User: The target is a tail assembly chaperone from Intestinibacter, and the design is a minibinder.
Target: MTGKTLNINGKEYTLKFTINTMCAMEGAGIDVMNLDAIYFNMPIIRKFFYYALKSTNVKMTENKAGELMDQYIGEGHDISDILDVIMETLAESLGSKENIETDEDADEGK
Starting binder: SSSLAAAAADDDADDAAAALRENARLVKYLAKNGTASEILSYSGGNKDKMFQFLFSLFIKMRNDPEVVSAVRTVMKKIA

A model of the two together, with the target as the first chain:
Amino acid sequence: MTGKTLNINGKEYTLKFTINTMCAMEGAGIDVMNLDAIYFNMPIIRKFFYYALKSTNVKMTENKAGELMDQYIGEGHDISDILDVIMETLAESLGSKENIETDEDADEGK
Amino acid sequence: SSSLAAAAADDDADDAAAALRENARLVKYLAKNGTASEILSYSGGNKDKMFQFLFSLFIKMRNDPEVVSAVRTVMKKIA
């Protein structure tokens, strides 16, 4: 089971975007397959974090996700660290279209 | 045509690949040389547009560690 693990206030959280979560995001107006149309203001950043947590925490709420973001920042991080976690989580969840199987030790050795 | 015109490249595969290469070059340059003010000038001073650009580039080029590192650096500079 893939996912990005964070420690926030002494607890471990696993972040993941699933097909079901991405469908829910699309229904809420966030098309993860067209990132060029998404403005990353604070409400949108919180929604990404929320959906990543919701995938592994069915009782997660947007308010709780915001509280976790506040706690993470209070532990010496900033919004760029939150965006970084979201980006890595999404990248892992989407996989590489055609590159994932060639990322290991290169078959391109000559 | 604008500061981020390359990010708006159309669906033609050759044009899209060229736009990604140009965007990657820009972000690597900004990671090494850009101040927060210079970085934001590419989005007309709009931080949310710059986040959009960076996030999109990160995902599109997620298998290129130099680009990934550069995106992180630029994002850190303007956060």
């Amino acid at each position: 089971m893939t996912g990005k693990t964070l420690n926030i206030n002494g607890k471990e959280y696993t972040l993941k975007f699933t097909i079901n979560t991405m469908c829910a995001m699309e229904g809420a107006g966030i098309d993860v397959m067209n990132l060029d149309a998404i403005y990353f203001n604070m409400p949108i950043i919180r929604k990404f974090f929320y959906y990543a947590l919701k995938s592994t925490n069915v009782k997660m709420t947007e308010n709780k996700a915001g509280e976790l973001m506040d706690q993470y920042i209070g532990e010496g991080h900033d919004i760029s660290d939150i965006l970084d976690v979201i980006m890595e989580t999404l990248a892992e969840s989407l996989g590489s279209k055609e590159n994932i199987e060639t990322d290991e030790d290169a078959d391109e050795g000559k | 045509s604008s500061s981020l015109a390359a990010a708006a490249a159309d669906d033609d595969a050759d044009d899209a690949a060229a736009a990604l290469r140009e965007n990657a070059r820009l972000v690597k340059y900004l990671a090494k040389n850009g101040t927060a003010s210079e970085i934001l000038s590419y989005s007309g001073g709009n931080k949310d547009k710059m986040f959009q650009f960076l996030f999109s580039l990160f995902i599109k080029m997620r298998n290129d560690p130099e680009v990934v590192s550069a995106v992180r650096t630029v994002m850190k500079k303007i956060a």
The structures and the changes in binding are all computed; none has been measured. With the starting design as the reference, what does the double mutant Asn63His/Ala79Leu do?

Advisor: The predicted effect is negative. In the reference, the binder's Asn63, in the loop after helix 4, makes only slight contact with the target's Ser96 and Asn99. Ala79, the binder's last residue, rests against the target's Ser80. The mutant's predicted pose is too uncertain to show what His63 or Leu79 would touch. Both new side chains are bulkier, which may suit these spots poorly, but the pair can't say which edit does the harm. The reference stays.

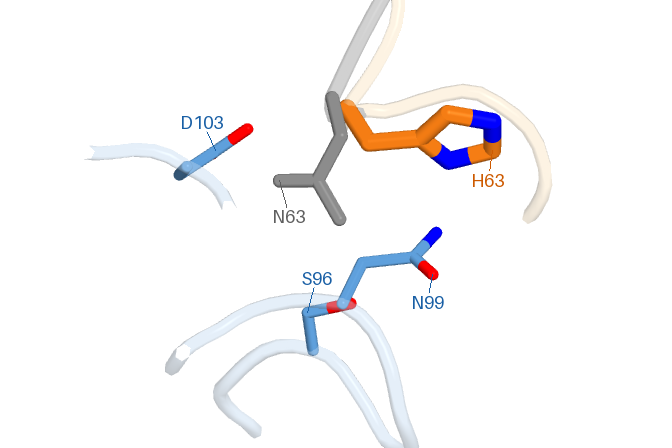
The Asn63His edit laid onto the reference pose, with the old side chain in gray, the new one in orange and the target's Ser96, Asn99 and Asp103 in blue. Throughout, dashed lines are the polar contacts of just the one model drawn; some don't hold up in repeat predictions, and the text doesn't count them.

User: And Phe58Tyr/Met75Tyr, which puts two tyrosines on helices 4 and 5?

Advisor: That one is strongly negative by prediction. The binder's Phe58 lies on the target's Met87 and Glu88, while its Met75 sits among the target's Ser80, Leu83 and Met87. Neither tyrosine can be placed with confidence. A likely cause is that tyrosine brings a polar hydroxyl and a rigid ring where flexible, greasy methionine had been, but this mutant doesn't separate the two edits. The reference is unchanged.

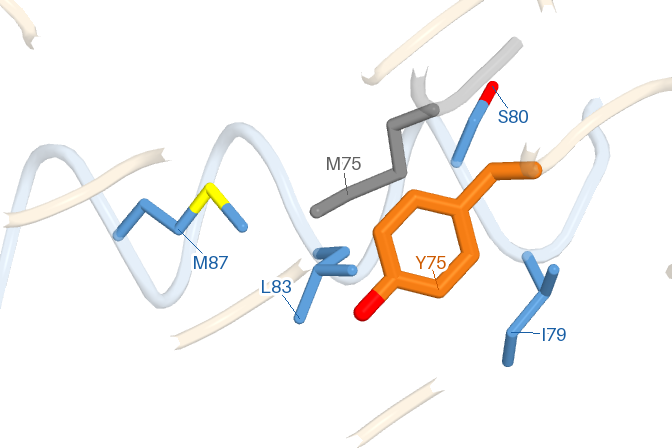
The Met75Tyr edit beside the target's Ile79, Ser80, Leu83 and Met87.

User: What about Arg62Tyr, in the loop after helix 4?

Advisor: Its predicted effect is negative. Arg62 lies against the target's Ala91, and its side chain hydrogen-bonds to the backbone of the target's Gly95. With tyrosine the pose becomes unreliable, so no replacement contacts can be claimed. Tyrosine is aromatic and uncharged, and it probably doesn't stand in well for arginine's long, polar reach here. Arg62 stays.

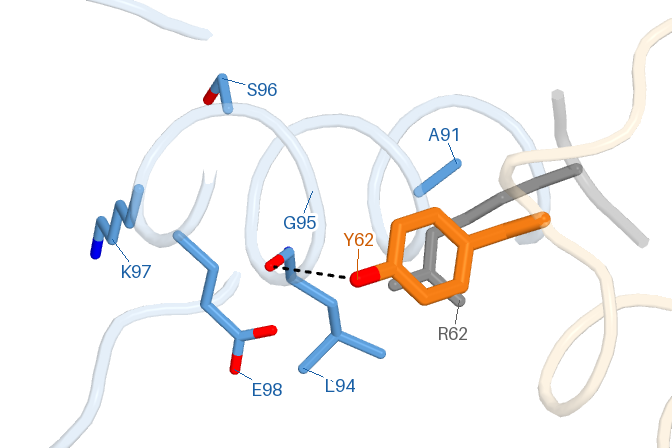
The Arg62Tyr edit near the target's Ala91, Leu94, Gly95, Ser96, Lys97 and Glu98.

User: Phe51His keeps an aromatic ring on helix 4. Is that enough?

Advisor: Apparently not: the predicted effect is strongly negative. The binder's Phe51 makes a hydrophobic contact with the target's Leu83, and the histidine mutant has no dependable pose. Histidine's ring is smaller and much more polar, so it is probably a poor partner for leucine. The reference keeps Phe51.

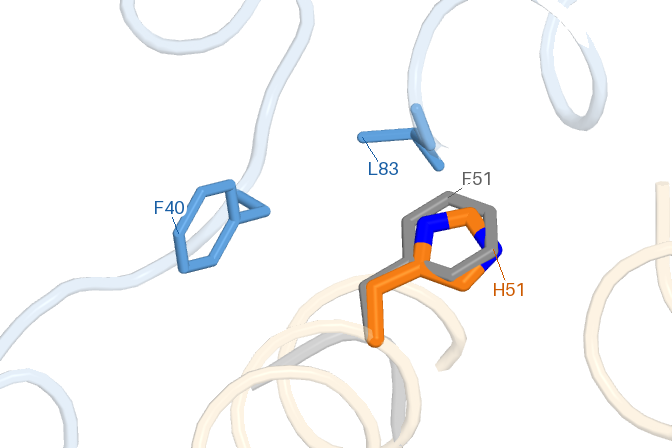
The Phe51His edit laid onto the reference pose, near the target's Phe40 and Leu83.

User: Try position 63 by itself, then: Asn63Gln.

Advisor: The prediction is neutral, about level with the reference. Asn63 has only its slight contact with the target's Ser96 and Asn99 to lose, and Gln63 makes no lasting contact with the target. Glutamine has the same amide group on a longer chain, so little changes chemically, and little seems to be at stake. The edit isn't carried forward.

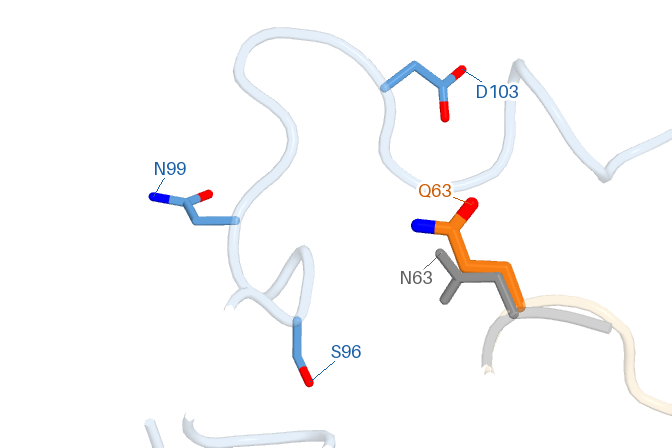
The Asn63Gln edit near the target's Ser96, Asn99 and Asp103.

User: How does Arg72Tyr on helix 5 fare?

Advisor: Badly, with a strongly negative predicted effect. The binder's Arg72 forms salt bridges with two acidic target residues, Asp84 and Glu88. The tyrosine mutant's pose can't be trusted, so any new contacts are unknown. Tyrosine has no positive charge to offer this acidic patch, which is the likeliest reason for the loss. Arg72 remains.

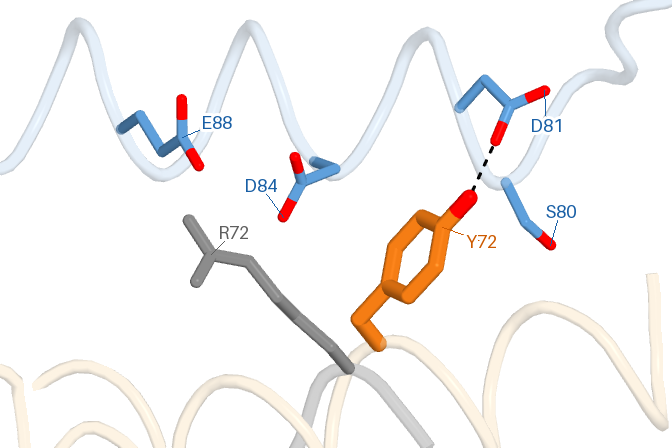
The Arg72Tyr edit facing the target's Ser80, Asp81, Asp84 and Glu88.

User: And Lys60His, near the end of helix 4?

Advisor: Negative again by prediction, though less severely. Lys60 makes a salt bridge with the target's Asp36, and no reliable pose shows His60 replacing it. Histidine is shorter and mostly uncharged at neutral pH, so it is probably a weaker match for an aspartate. The reference still has Lys60.

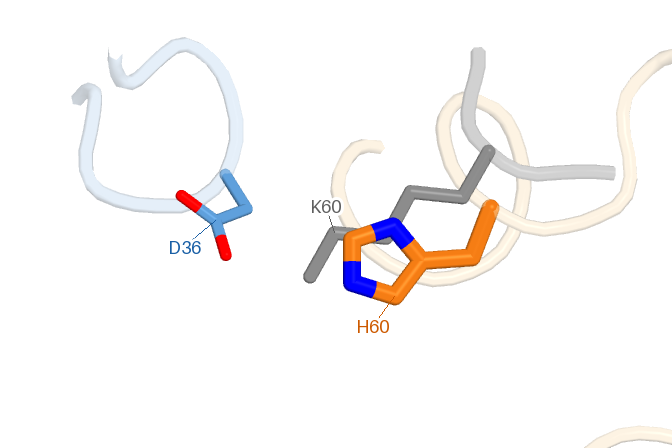
The Lys60His edit near the target's Asp36.

User: Next is Asp48Gly, which removes a whole side chain from helix 4.

Advisor: The predicted effect is positive. In the reference, the binder's Asp48 sits against the target's Phe40; Gly48 keeps only light contact with Tyr39 and Phe40. Elsewhere, the binder's Asn46 now rests on the target's Tyr39, and its Asn63 on the target's Lys97. A charged carboxylate gains little from an aromatic neighbor, so losing it may cost little and let the nearby loop settle closer. This mutant becomes the reference, and Gly48 is carried forward.

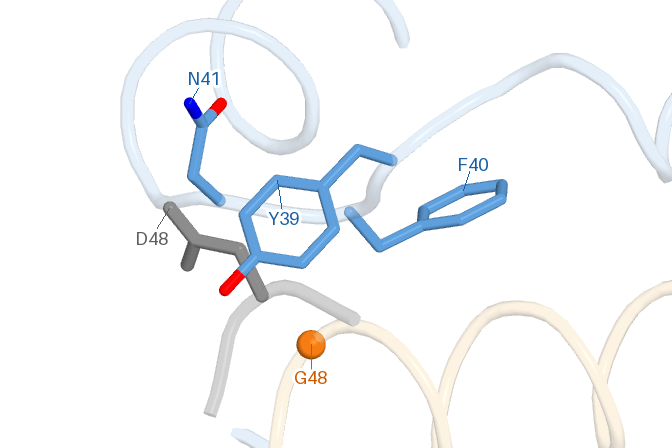
The Asp48Gly edit near the target's Tyr39, Phe40 and Asn41.

User: With Gly48 in place, what does Arg21Met/Lys76Arg do?

Advisor: Its predicted effect is negative. Arg21, on helix 2, touches nothing on the target, and neither does Met21. On helix 5, Lys76 has salt bridges with the target's Asp78 and Asp81, and Arg76 keeps only the one with Asp81. Contacts also disappear elsewhere: Phe55 with the target's Phe48, Arg62 with the backbone of Gly95, and Asn63 with Lys97. Arginine keeps the positive charge, so charge alone doesn't explain the result, and the two edits can't be told apart. Neither is kept.

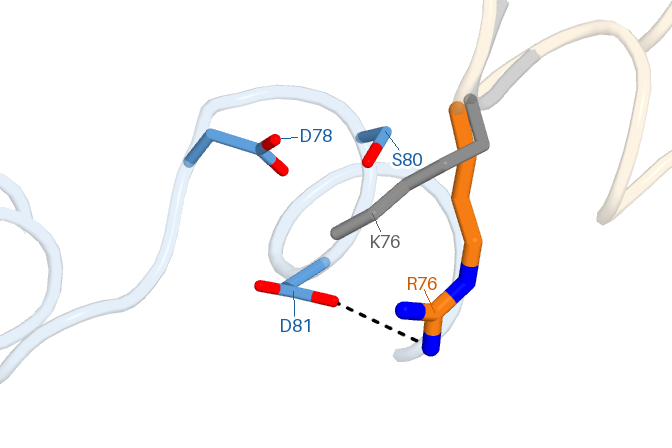
The Lys76Arg edit near the target's Asp78, Ser80 and Asp81.

User: Ala79Leu on its own?

Advisor: Strongly negative, by prediction. The binder's Ala79 fits against the target's Ser80, and with leucine the pose is no longer reliable. Leucine is larger and greasier, which probably suits neither the space nor a polar serine. Ala79 stays in the reference.

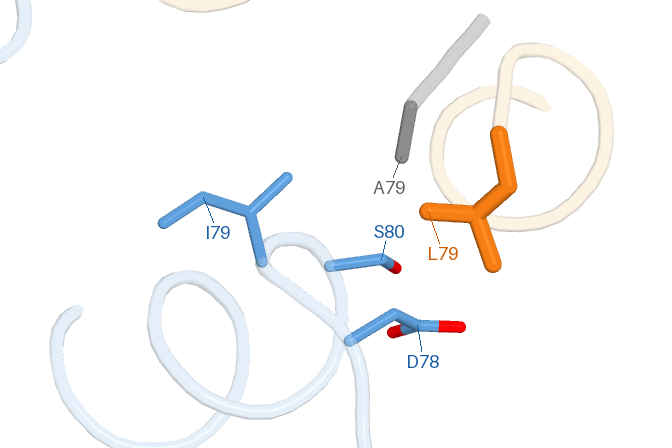
The Ala79Leu edit near the target's Asp78, Ile79 and Ser80.

User: And Phe58Tyr on its own?

Advisor: Here the prediction is neutral. Tyr58 still lies on the target's Met87 and Glu88, just as Phe58 does. Arg62 gains a contact with the target's Ser96, while Asn63 loses its contact with Lys97. The two side chains differ by a single hydroxyl, so a small effect is reasonable. The reference keeps Phe58.

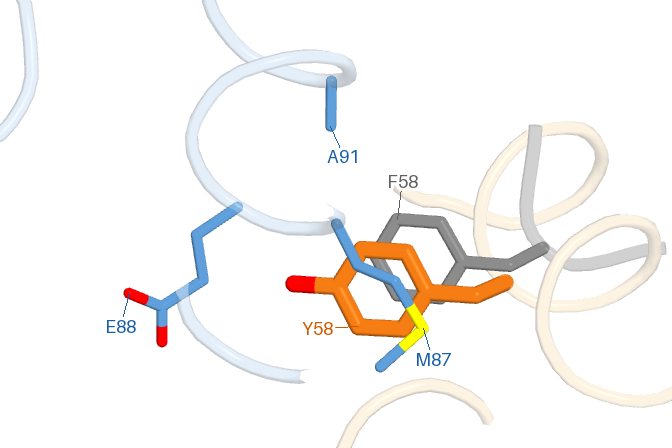
The Phe58Tyr edit in the Gly48 reference, near the target's Met87, Glu88 and Ala91.

User: What happens with Val68Arg on helix 5?

Advisor: The prediction turns positive. Val68 has no lasting contact with the target, whereas Arg68 forms a salt bridge with the target's Glu88. Adding a positive charge within reach of an acidic residue is the probable source of the gain. Arg68 joins Gly48 in the new reference.

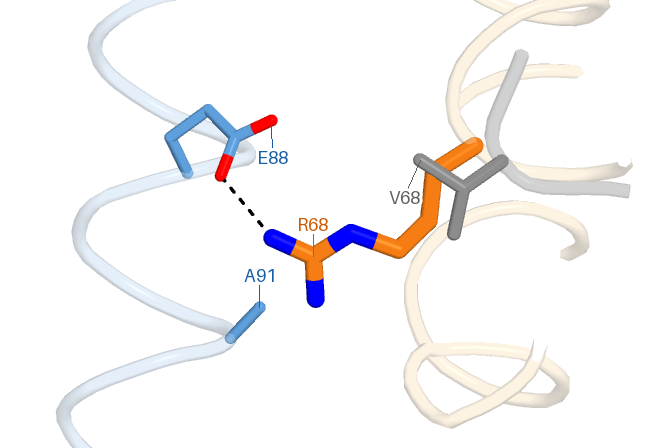
The Val68Arg edit near the target's Glu88 and Ala91.

User: Does Phe58Tyr behave differently now that Arg68 is there?

Advisor: No, the predicted effect is still neutral. Tyr58 keeps its contact with the target's Met87 but not the one with Glu88, and the salt bridge between Arg68 and Glu88 is missing from this mutant's pose. Those losses might suggest a penalty, yet none is predicted, and the contacts don't explain why. Phe58 remains.

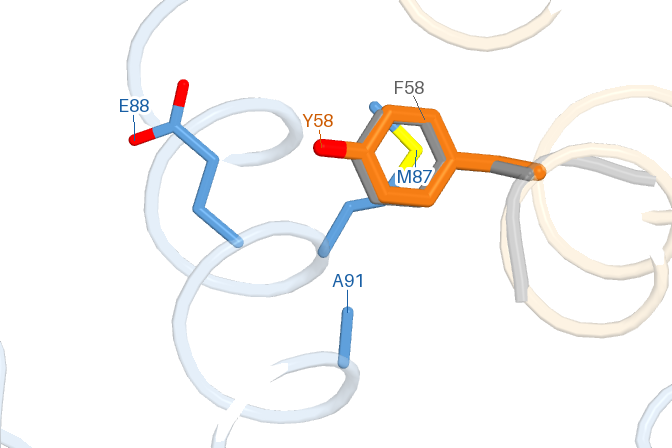
The Phe58Tyr edit in the reference carrying Arg68, near the target's Met87, Glu88 and Ala91.

User: Gln52Leu swaps a polar side chain on helix 4 for a greasy one of similar size. What then?

Advisor: The predicted effect is strongly negative. The side chain of Gln52 hydrogen-bonds to the backbone of the target's Asp36 and Ile38 and also lies against both residues. The leucine mutant has no trustworthy pose. Leucine can't form hydrogen bonds through its side chain, and that is the likely cost. Gln52 stays.

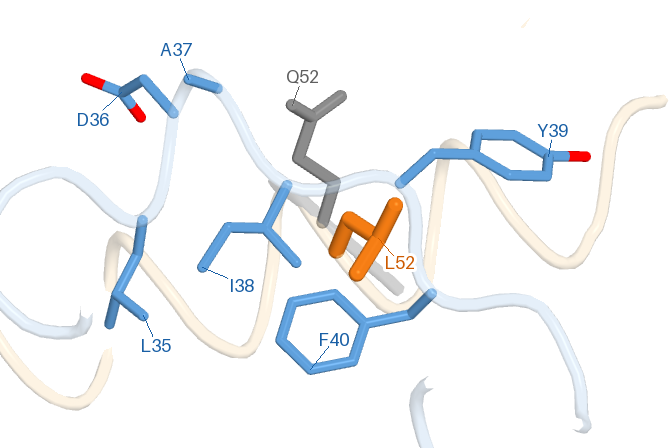
The Gln52Leu edit laid onto the reference pose, near the target's Leu35, Asp36, Ala37, Ile38, Tyr39 and Phe40.

User: How about the neighboring pair Arg62Tyr/Asn63Asp?

Advisor: The mutant is predicted to be neutral. Tyr62 hydrogen-bonds to the target's Glu88 and lies on Glu88 and Ala91, but the bond from Arg62 to the backbone of Gly95 is gone. Asn63 has a side-chain hydrogen bond to the backbone of the target's Lys97, while Asp63 makes no lasting contact. Gln52 gains a contact with Phe40, and Arg68 loses its salt bridge with Glu88. Gains and losses may roughly cancel. Neither edit is carried forward.

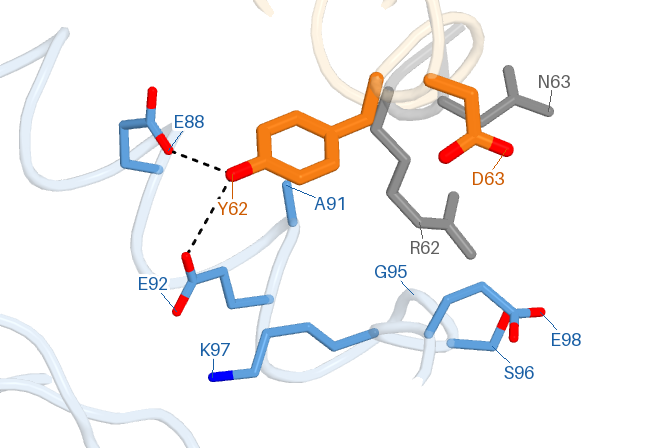
The Arg62Tyr/Asn63Asp edits near the target's Glu88, Ala91, Glu92, Gly95, Ser96, Lys97 and Glu98.

User: And Asn46Asp/Asn63Asp, with Arg62 left alone?

Advisor: This pair has a positive predicted effect. Asp46 keeps what Asn46 had, a hydrogen bond to the target's Tyr39 and contact with its ring. Asp63 keeps the bond to the backbone of Lys97 and adds a hydrogen bond to Ser96, along with contacts to both residues. The backbone of Lys60 also bonds to Lys97, although Arg62 now sits close to that lysine, like charge near like. A negative Asp63 beside a positive lysine is a plausible help, but the edits arrive together, so the credit is shared. Both join the reference, with Gly48 and Arg68.

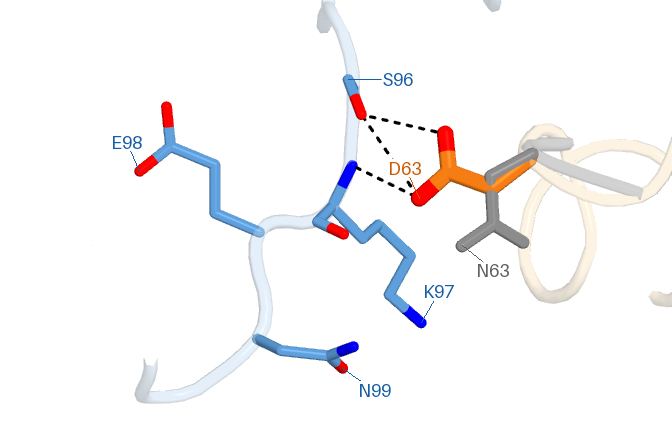
The Asn63Asp edit near the target's Ser96, Lys97, Glu98 and Asn99.

User: Arg62 now has a lysine close by. Does Ala6Glu/Arg62Tyr improve matters?

Advisor: No, the predicted effect is negative. Position 6, on helix 1, touches nothing on the target before or after. Tyr62 again reaches the target's Glu88 and Ala91, but Arg62's contacts with Leu94 and Lys97 and its bond to the backbone of Gly95 are lost. So are the bond from the backbone of Lys60 to Lys97 and Asp63's contacts with Ser96. A new hydrogen bond from Lys76 to Ser80 doesn't make up for this. Losing arginine's polar reach may matter more than relieving the like charges, though Glu6 can't be ruled out as a cause. The reference stands.

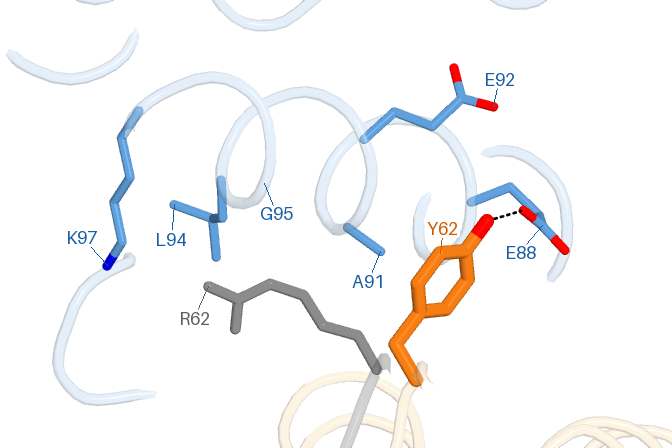
The Arg62Tyr edit near the target's Glu88, Ala91, Glu92, Leu94, Gly95 and Lys97.

User: And Phe58Tyr in this reference?

Advisor: Once more, the prediction is neutral. Tyr58 keeps both of Phe58's contacts, with the target's Met87 and Glu88. Lys76 gains a contact with Asp78, and Arg68 loses its salt bridge with Glu88. The ring appears to do the same job with or without the hydroxyl. Phe58 stays.

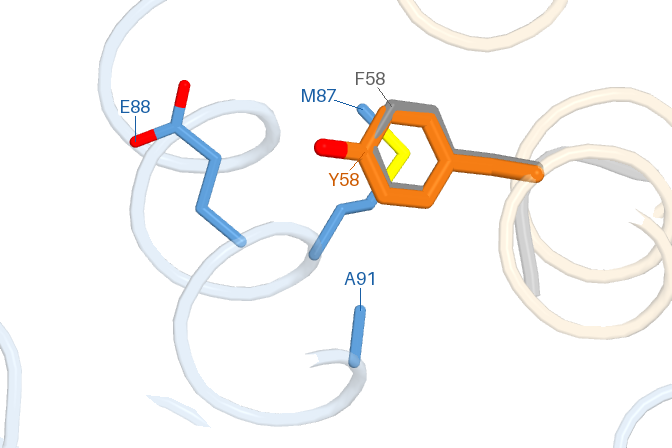
The Phe58Tyr edit in the reference carrying Asp46 and Asp63, near the target's Met87 and Glu88, with Ala91 alongside.

User: Which design is the best overall, and how does it differ from the start?

Advisor: It is the mutant that brought in Asp46 and Asp63, and it carries four edits in all: Asn46Asp, Asp48Gly, Asn63Asp and Val68Arg. Its binding is predicted to be far better than the starting design's, and its modelled interface is confident.
Final binder: SSSLAAAAADDDADDAAAALRENARLVKYLAKNGTASEILSYSGGDKGKMFQFLFSLFIKMRDDPEVRSAVRTVMKKIA

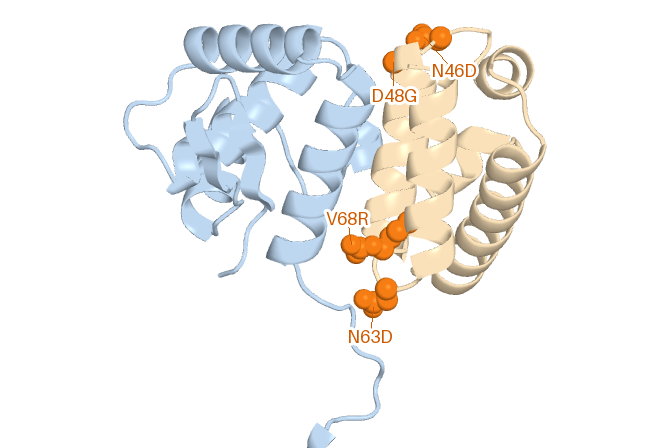
The whole final complex, with the target in pale blue, the binder in pale orange and the side chains that differ from the start as orange spheres.

User: So what does this target want from a binder?

Advisor: The predictions favor a greasy core ringed by well-placed charges. On helix 4, Phe51, Phe55, Phe58 and Ile59 cover the target's hydrophobic residues, including Leu35, Phe40, Leu83, Met87 and Leu90. Position 51 wants a greasy aromatic and doesn't tolerate histidine. Position 58 accepts phenylalanine or tyrosine. Phe55 and Ile59 were never varied, so their importance is inferred from their contacts alone. On helix 5, Met75 also looks worth keeping: its change to tyrosine was predicted to be harmful only alongside Phe58Tyr, which is neutral by itself in later references.

Around that core, the target's acidic residues call for positive side chains: Lys60 for Asp36, Arg68 for Glu88, Arg72 for Asp84 and Glu88, and Lys76 for Asp78 and Asp81. Arginine at 76 is doubtful, having been tried only together with Arg21Met. Position 52 needs a side chain that can hydrogen-bond to the target's backbone, as glutamine does and leucine can't.

The loop after helix 4 is subtler. Arginine is the safer choice at 62, since tyrosine is negative alone, neutral with Asn63Asp and negative with Ala6Glu. Aspartate at 63 looks promising beside Ser96 and Lys97, but its gain came together with Asp46, and it made no lasting contact when Tyr62 was its neighbor. Glycine is favored over aspartate at 48, and the small alanine over leucine at 79.

What to avoid, then, is polar rings in the greasy core, uncharged replacements for the lysines and arginines that face acids, and extra bulk at the binder's end.